Side-chain substitutions in a minibinder against an IS402-like protein

The target is a bacterial insertion element IS402-like domain-containing protein.

Target sequence: MDRPAYPSDISREAFEDIRGMLESARRKTRPRKHDLYDVFCAVLYFLQTGSTWRNLPPGFPPWRTVHEYFTQWNMLYDGDRTLLESVLHKAGREPELVHLHKLLHRR

Starting minibinder: NNLEAAQFLVELLESDMENAGAFAGEDDEEAARHFKRLLRRAIRFVKRDIRQYEREGDEEMVAAFRELLARLEALLRQ

Every structure and binding outcome here comes from computation, and none has been measured.

What does E to R at position 4 do? The binder's glutamate, in helix 1, rests against the target's D80, another negative charge.

Prediction: Computed binding goes up sharply, and this candidate becomes the working design. R4 hydrogen-bonds to the backbone of target D80 and forms a salt bridge with target E85. Relief of charge repulsion probably contributes to the gain.

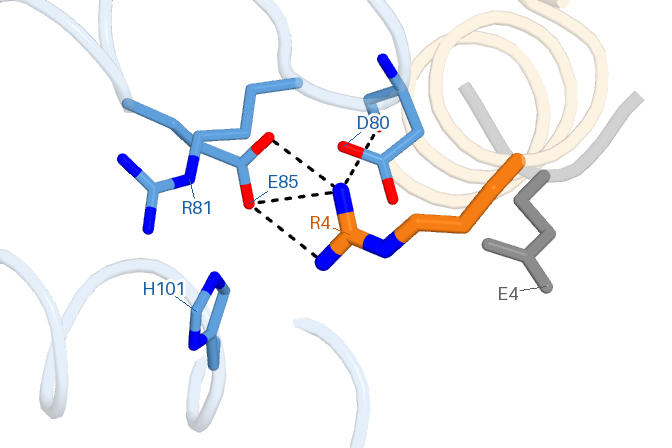
E to R at position 4 near target D80 and E85, with the old side chain gray, the new one orange and target residues blue. Each close-up shows one of several predicted models, with close polar atoms joined by dashes; the text counts only contacts that most of the models share.

What about R to A at position 4 with D to N at position 27? The arginine engages target D80 and E85, while the loop aspartate has no lasting contact.

Prediction: The candidate scores far below the working design. A4 only grazes D80, and the binder's A5 and F8 lose contacts too. A loosened helix 1 is the likely cause, though the two substitutions are not separated.

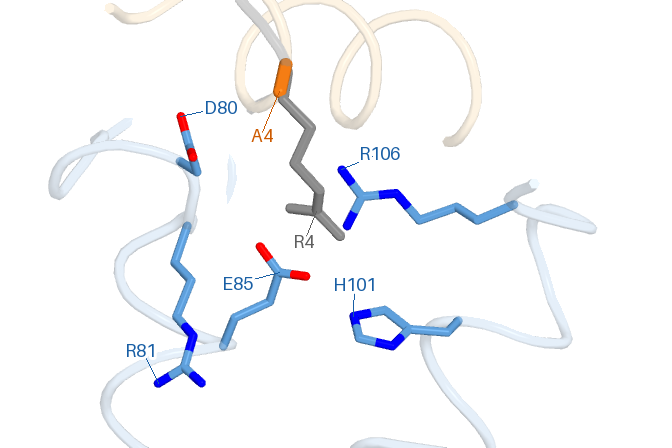
R to A at position 4, near target D80, R81 and E85.

How does R to E at position 4 fare alongside E to D at position 11? R4 pairs with target E85, and E11 leans on target L104.

Prediction: Predicted affinity falls steeply. D11 still reaches L104, but E4 again puts an acid beside target D80, making repulsion the main suspect.

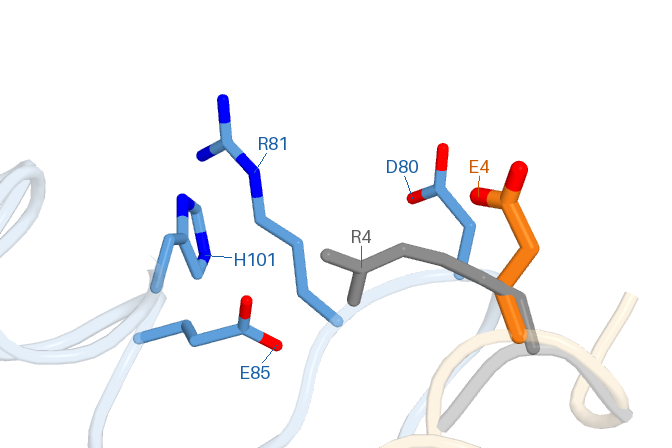
R to E at position 4, near target D80 and E85.

What follows from N to S at position 1 and A to P at position 20? N1 brushes target G79 and D80; A20, in the loop between helices 1 and 2, has no regular partner.

Prediction: Predicted binding is weaker. The contacts are essentially unchanged and do not explain the drop.

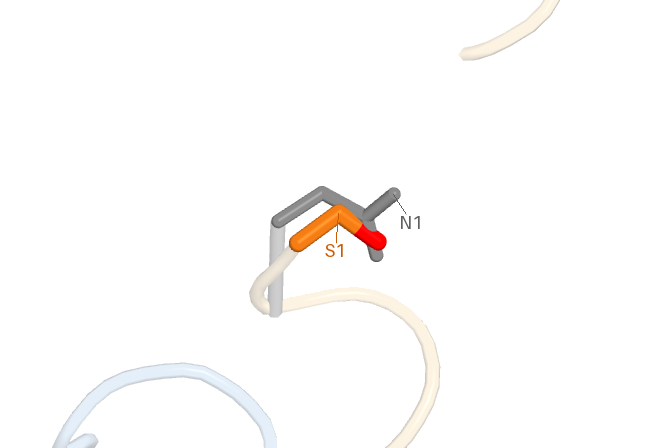
N to S at position 1, with no target residue close enough to draw.

Does G to F at position 25 matter? This loop glycine lightly touches target R54.

Prediction: Computed binding goes down. The phenylalanine finds no stable partner, so in this version of the loop it may cost flexibility and return nothing.

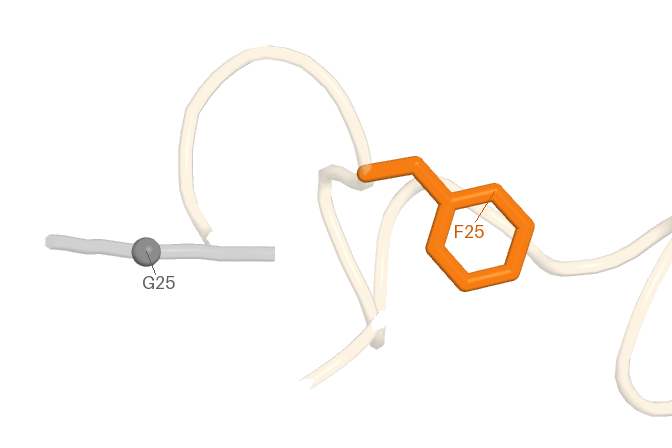
G to F at position 25, with the earlier binder laid onto the new pose and no target residue in drawing range.

What happens with G to D at position 25 and L to T at position 38? G25 skims target R54, and L38, in helix 2, sits against target E68 and T71.

Prediction: Predicted binding is much weaker. D25 hardly engages R54. T38 meets target H67 and T71, while the binder's H34 loses contact with E68. Threonine, smaller and less suited to helices, may fill the site poorly.

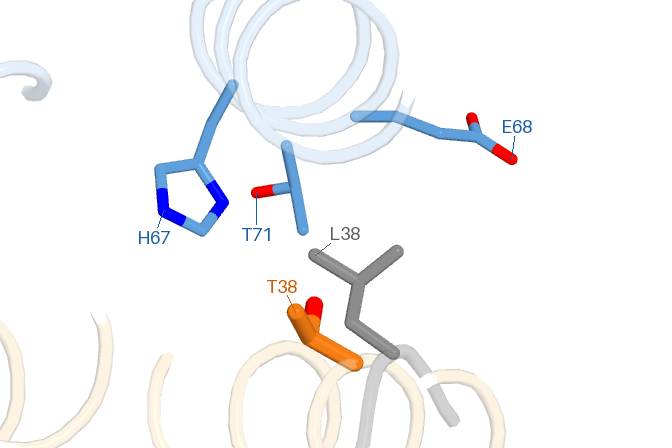
L to T at position 38, beside target H67, E68 and T71.

And E to A at position 18 with A to D at position 22? E18, in helix 1, makes no consistent contact, and A22, in the loop, grazes target T52 and R54.

Prediction: Predicted affinity rises, and both substitutions enter the working design. A18 still has no partner, but D22 settles against T52 and the binder's F23 gains contact with target W53. The pair seems to seat the loop better.

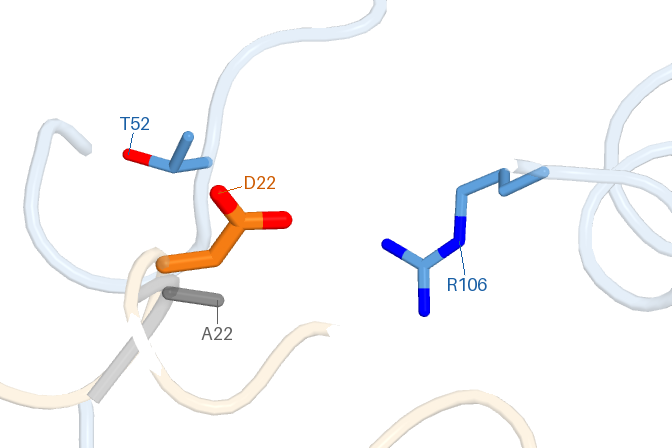
A to D at position 22, near target T52 and R106.

What is the effect of L to S at position 38 alone? The leucine lies against target E68 and T71.

Prediction: Computed binding goes down a long way. Serine makes only glancing contact with target H67, T71 and M75. As with threonine, a small polar side chain appears unable to replace leucine's hydrophobic bulk.

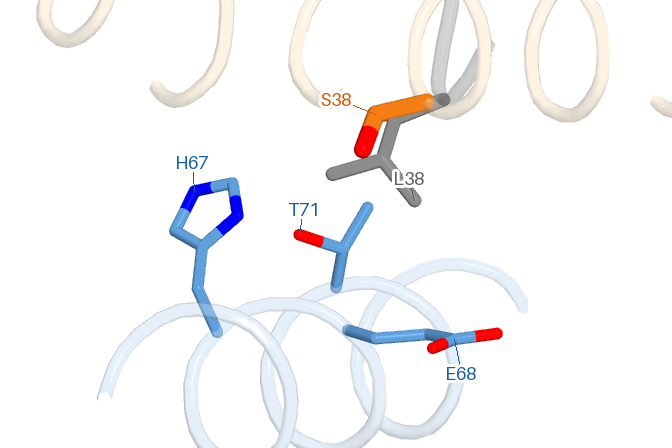
L to S at position 38, beside target H67, E68 and T71.

How about E to D at position 30? This helix 2 glutamate lies along target R64 and forms a salt bridge with it.

Prediction: The candidate scores about level with the working design and is not kept. The shorter aspartate scarcely reaches R64, suggesting that this bridge adds little here.

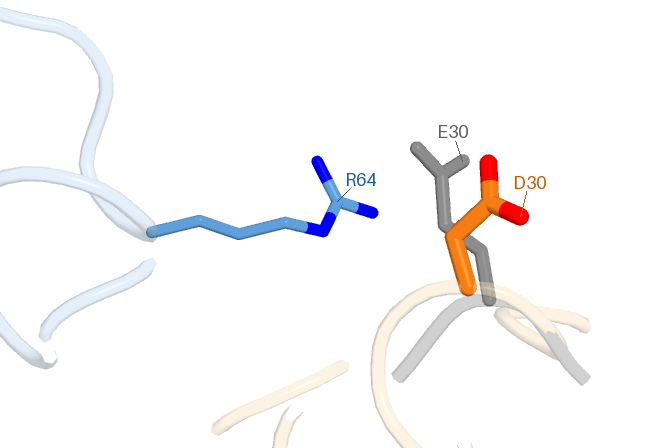
E to D at position 30, beside target R64.

What if G to F at position 25 and E to D at position 30 come together? G25 brushes target R54, and E30 pairs with target R64.

Prediction: This candidate scores above the working design and replaces it. F25 rests on target W63, D30 bridges to R64, and the backbones of binder G21 and D22 gain hydrogen bonds to target R54 and W53, respectively. Neither substitution helped alone, so they may cooperate. However, F25 was first tried before A18 and D22 arrived, and that context could also matter.

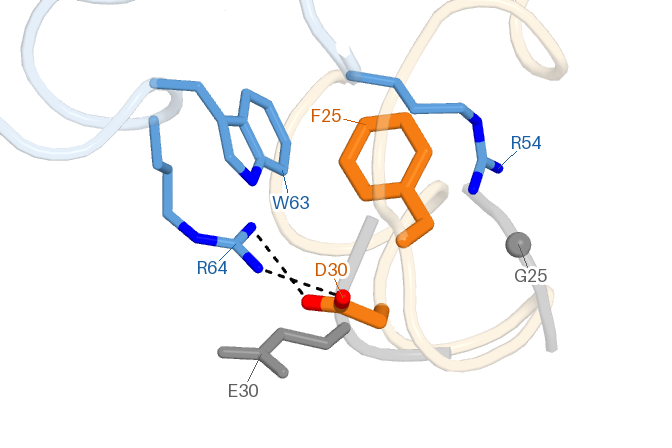
G to F at position 25 and E to D at position 30, near target R54, W63 and R64.

What comes of L to T at position 9 with F to E at position 25? L9, in helix 1, contacts target N74 and M75, and F25 covers target W63.

Prediction: Predicted affinity falls sharply. T9 adds a hydrogen bond to the N74 backbone and E25 a salt bridge to target R54, but the loop loses backbone bonds to target W53 and R54. The new polar contacts apparently cannot make up for that.

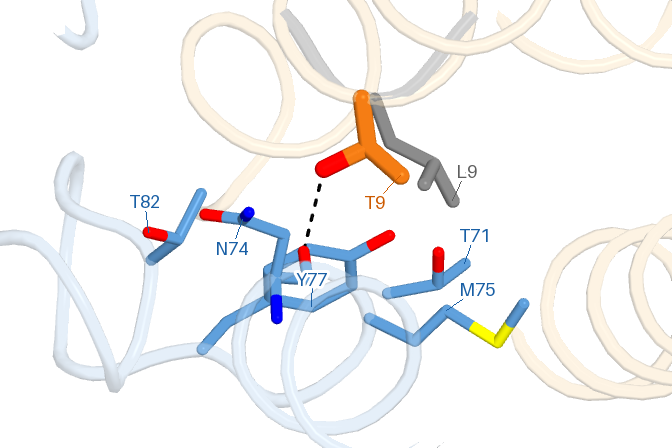
L to T at position 9, near target N74 and M75.

How do L to F at position 9 and F to Y at position 23 compare? L9 touches target N74 and M75. F23 nestles among target W53, W63 and H67, its backbone hydrogen-bonded to target R54.

Prediction: Predicted binding is weaker. Both rings keep the old side-chain partners, and F9 adds target T71, yet binder positions 22 and 23 lose their backbone bonds. The added hydroxyl may shift the loop, though F9 could share the blame.

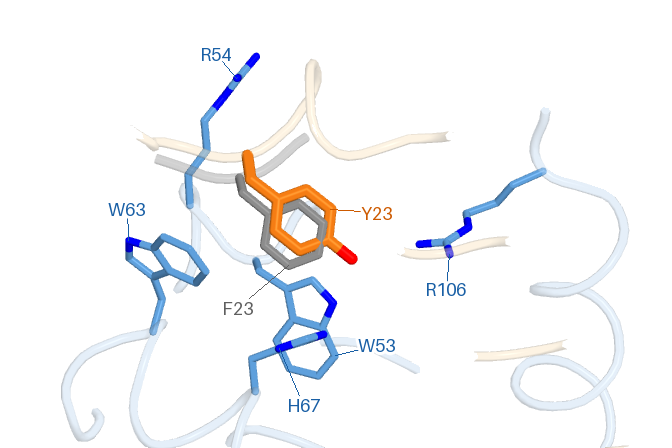
F to Y at position 23, among target W53, R54, W63 and H67.

What does R to L at position 41 change? This helix 2 arginine touches target M75 and sits near the like charge of target R27.

Prediction: Computed binding holds about steady, and R41 stays. Leucine contacts target Q72 and M75 and removes the charge pairing, which therefore seems to cost little.

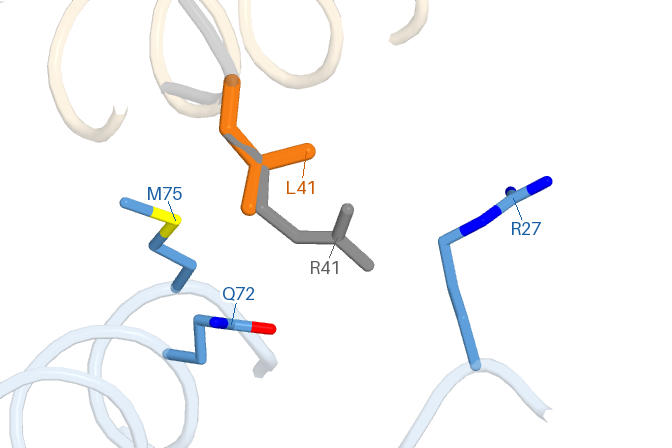
R to L at position 41, near target R27, Q72 and M75.

Where does R to P at position 4 lead? The arginine bonds to the backbone of target D80 and pairs with target E85.

Prediction: Predicted affinity is about the same, and the working design keeps R4. Proline sits against D80, and binder A5 gains a backbone hydrogen bond to that residue. The salt bridge thus looks replaceable when other contacts hold this end of the helix.

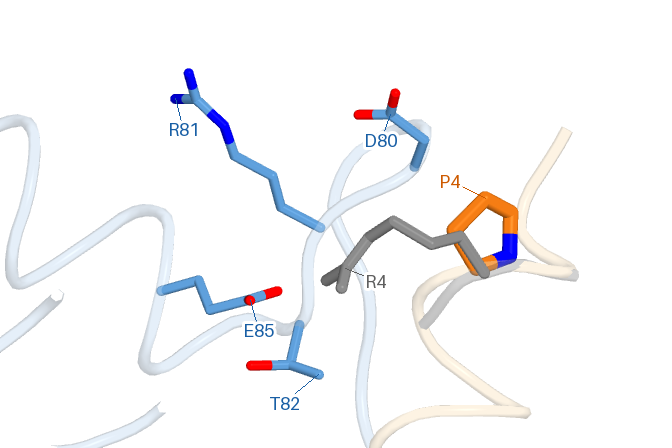
R to P at position 4, near target D80, T82 and E85.

What about D to L at position 22 with F to L at position 23? D22 touches target T52 and bonds backbone to backbone with target W53 and R54. F23 fits among target W53, W63 and H67.

Prediction: The candidate scores far below the working design. L22 moves to target F46, L23 only skims W63 and H67, and the loop's backbone bonds to the target disappear. Either substitution could have unseated it.

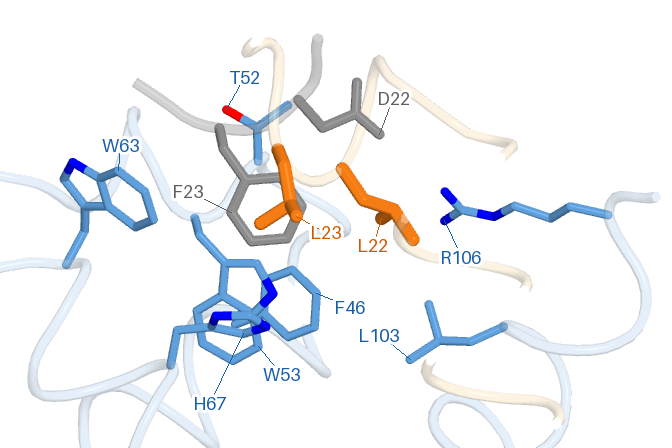
D to L at position 22 and F to L at position 23, near target F46, W53, W63 and H67.

How does D to H at position 22 fare with D to Y at position 30? D22 lies along target T52, W53 and R54, and D30 pairs with target R64.

Prediction: Computed binding goes down steeply. H22 has no lasting contact, binder G21, A24 and F25 lose contacts too, and Y30 touches R64 without a salt bridge. Since that bridge seemed dispensable earlier, the loop is the likelier cause.

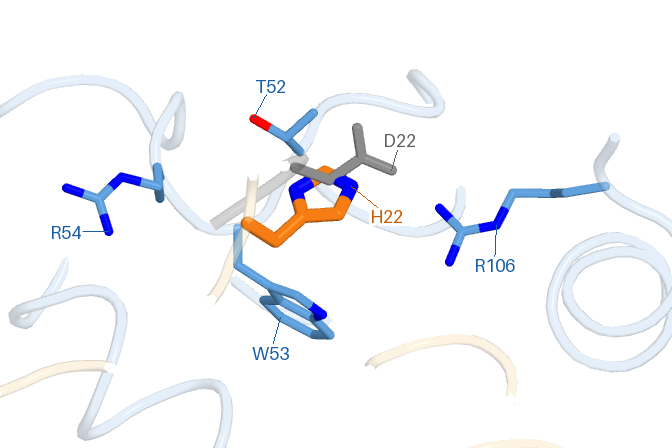
D to H at position 22, near target T52, W53 and R54.

What results from R to Y at position 41 and A to R at position 42? R41 lies on target M75 near target R27, and A42 just reaches M75.

Prediction: Predicted binding is far weaker. The binder cannot be placed reliably on the target, so there are no contacts to interpret. Crowding by two large side chains is one possibility.

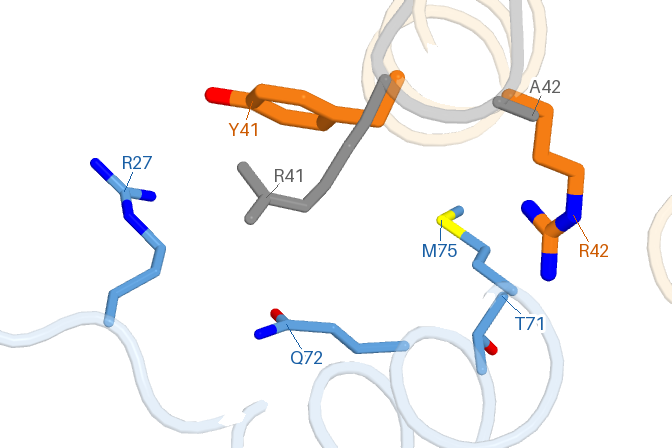
R to Y at position 41 and A to R at position 42, laid onto the earlier design's pose near target R27, Q72 and M75.

The best design overall carries E to R at position 4, E to A at position 18, A to D at position 22, G to F at position 25 and E to D at position 30. Its predicted binding is far stronger than the starting design's, and its interface is modelled with confidence.

Final sequence: NNLRAAQFLVELLESDMANAGDFAFEDDEDAARHFKRLLRRAIRFVKRDIRQYEREGDEEMVAAFRELLARLEALLRQ

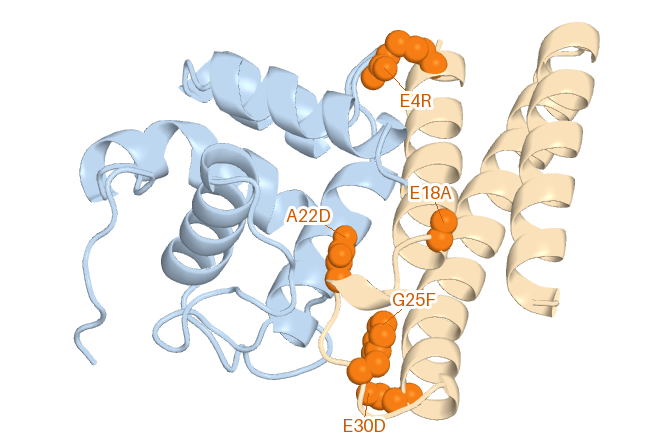
The whole final complex, with the target pale blue, the binder pale orange and side chains that differ from the start as orange spheres.

In helix 1, the predictions favor arginine at binder position 4, tolerate proline, and disfavor glutamate beside target D80. Binder F8, L9 and L12 form a hydrophobic face against target F70, N74, M75 and the stretch from L100 to L104, although positions 8 and 12 were never varied.

In the loop, they favor aspartate at 22 and phenylalanine at 23, with the backbone bonded to target W53 and R54. Phenylalanine at 25, against target W63, is favored in the company of A18, D22 and D30. Candidates that break those backbone bonds score lower even when they add contacts elsewhere.

In helix 2, the predictions favor leucine at 38 over small polar residues. Position 30 accepts either acid near target R64, and position 41 takes arginine or leucine over target M75, but tyrosine at 41 together with arginine at 42 is best avoided.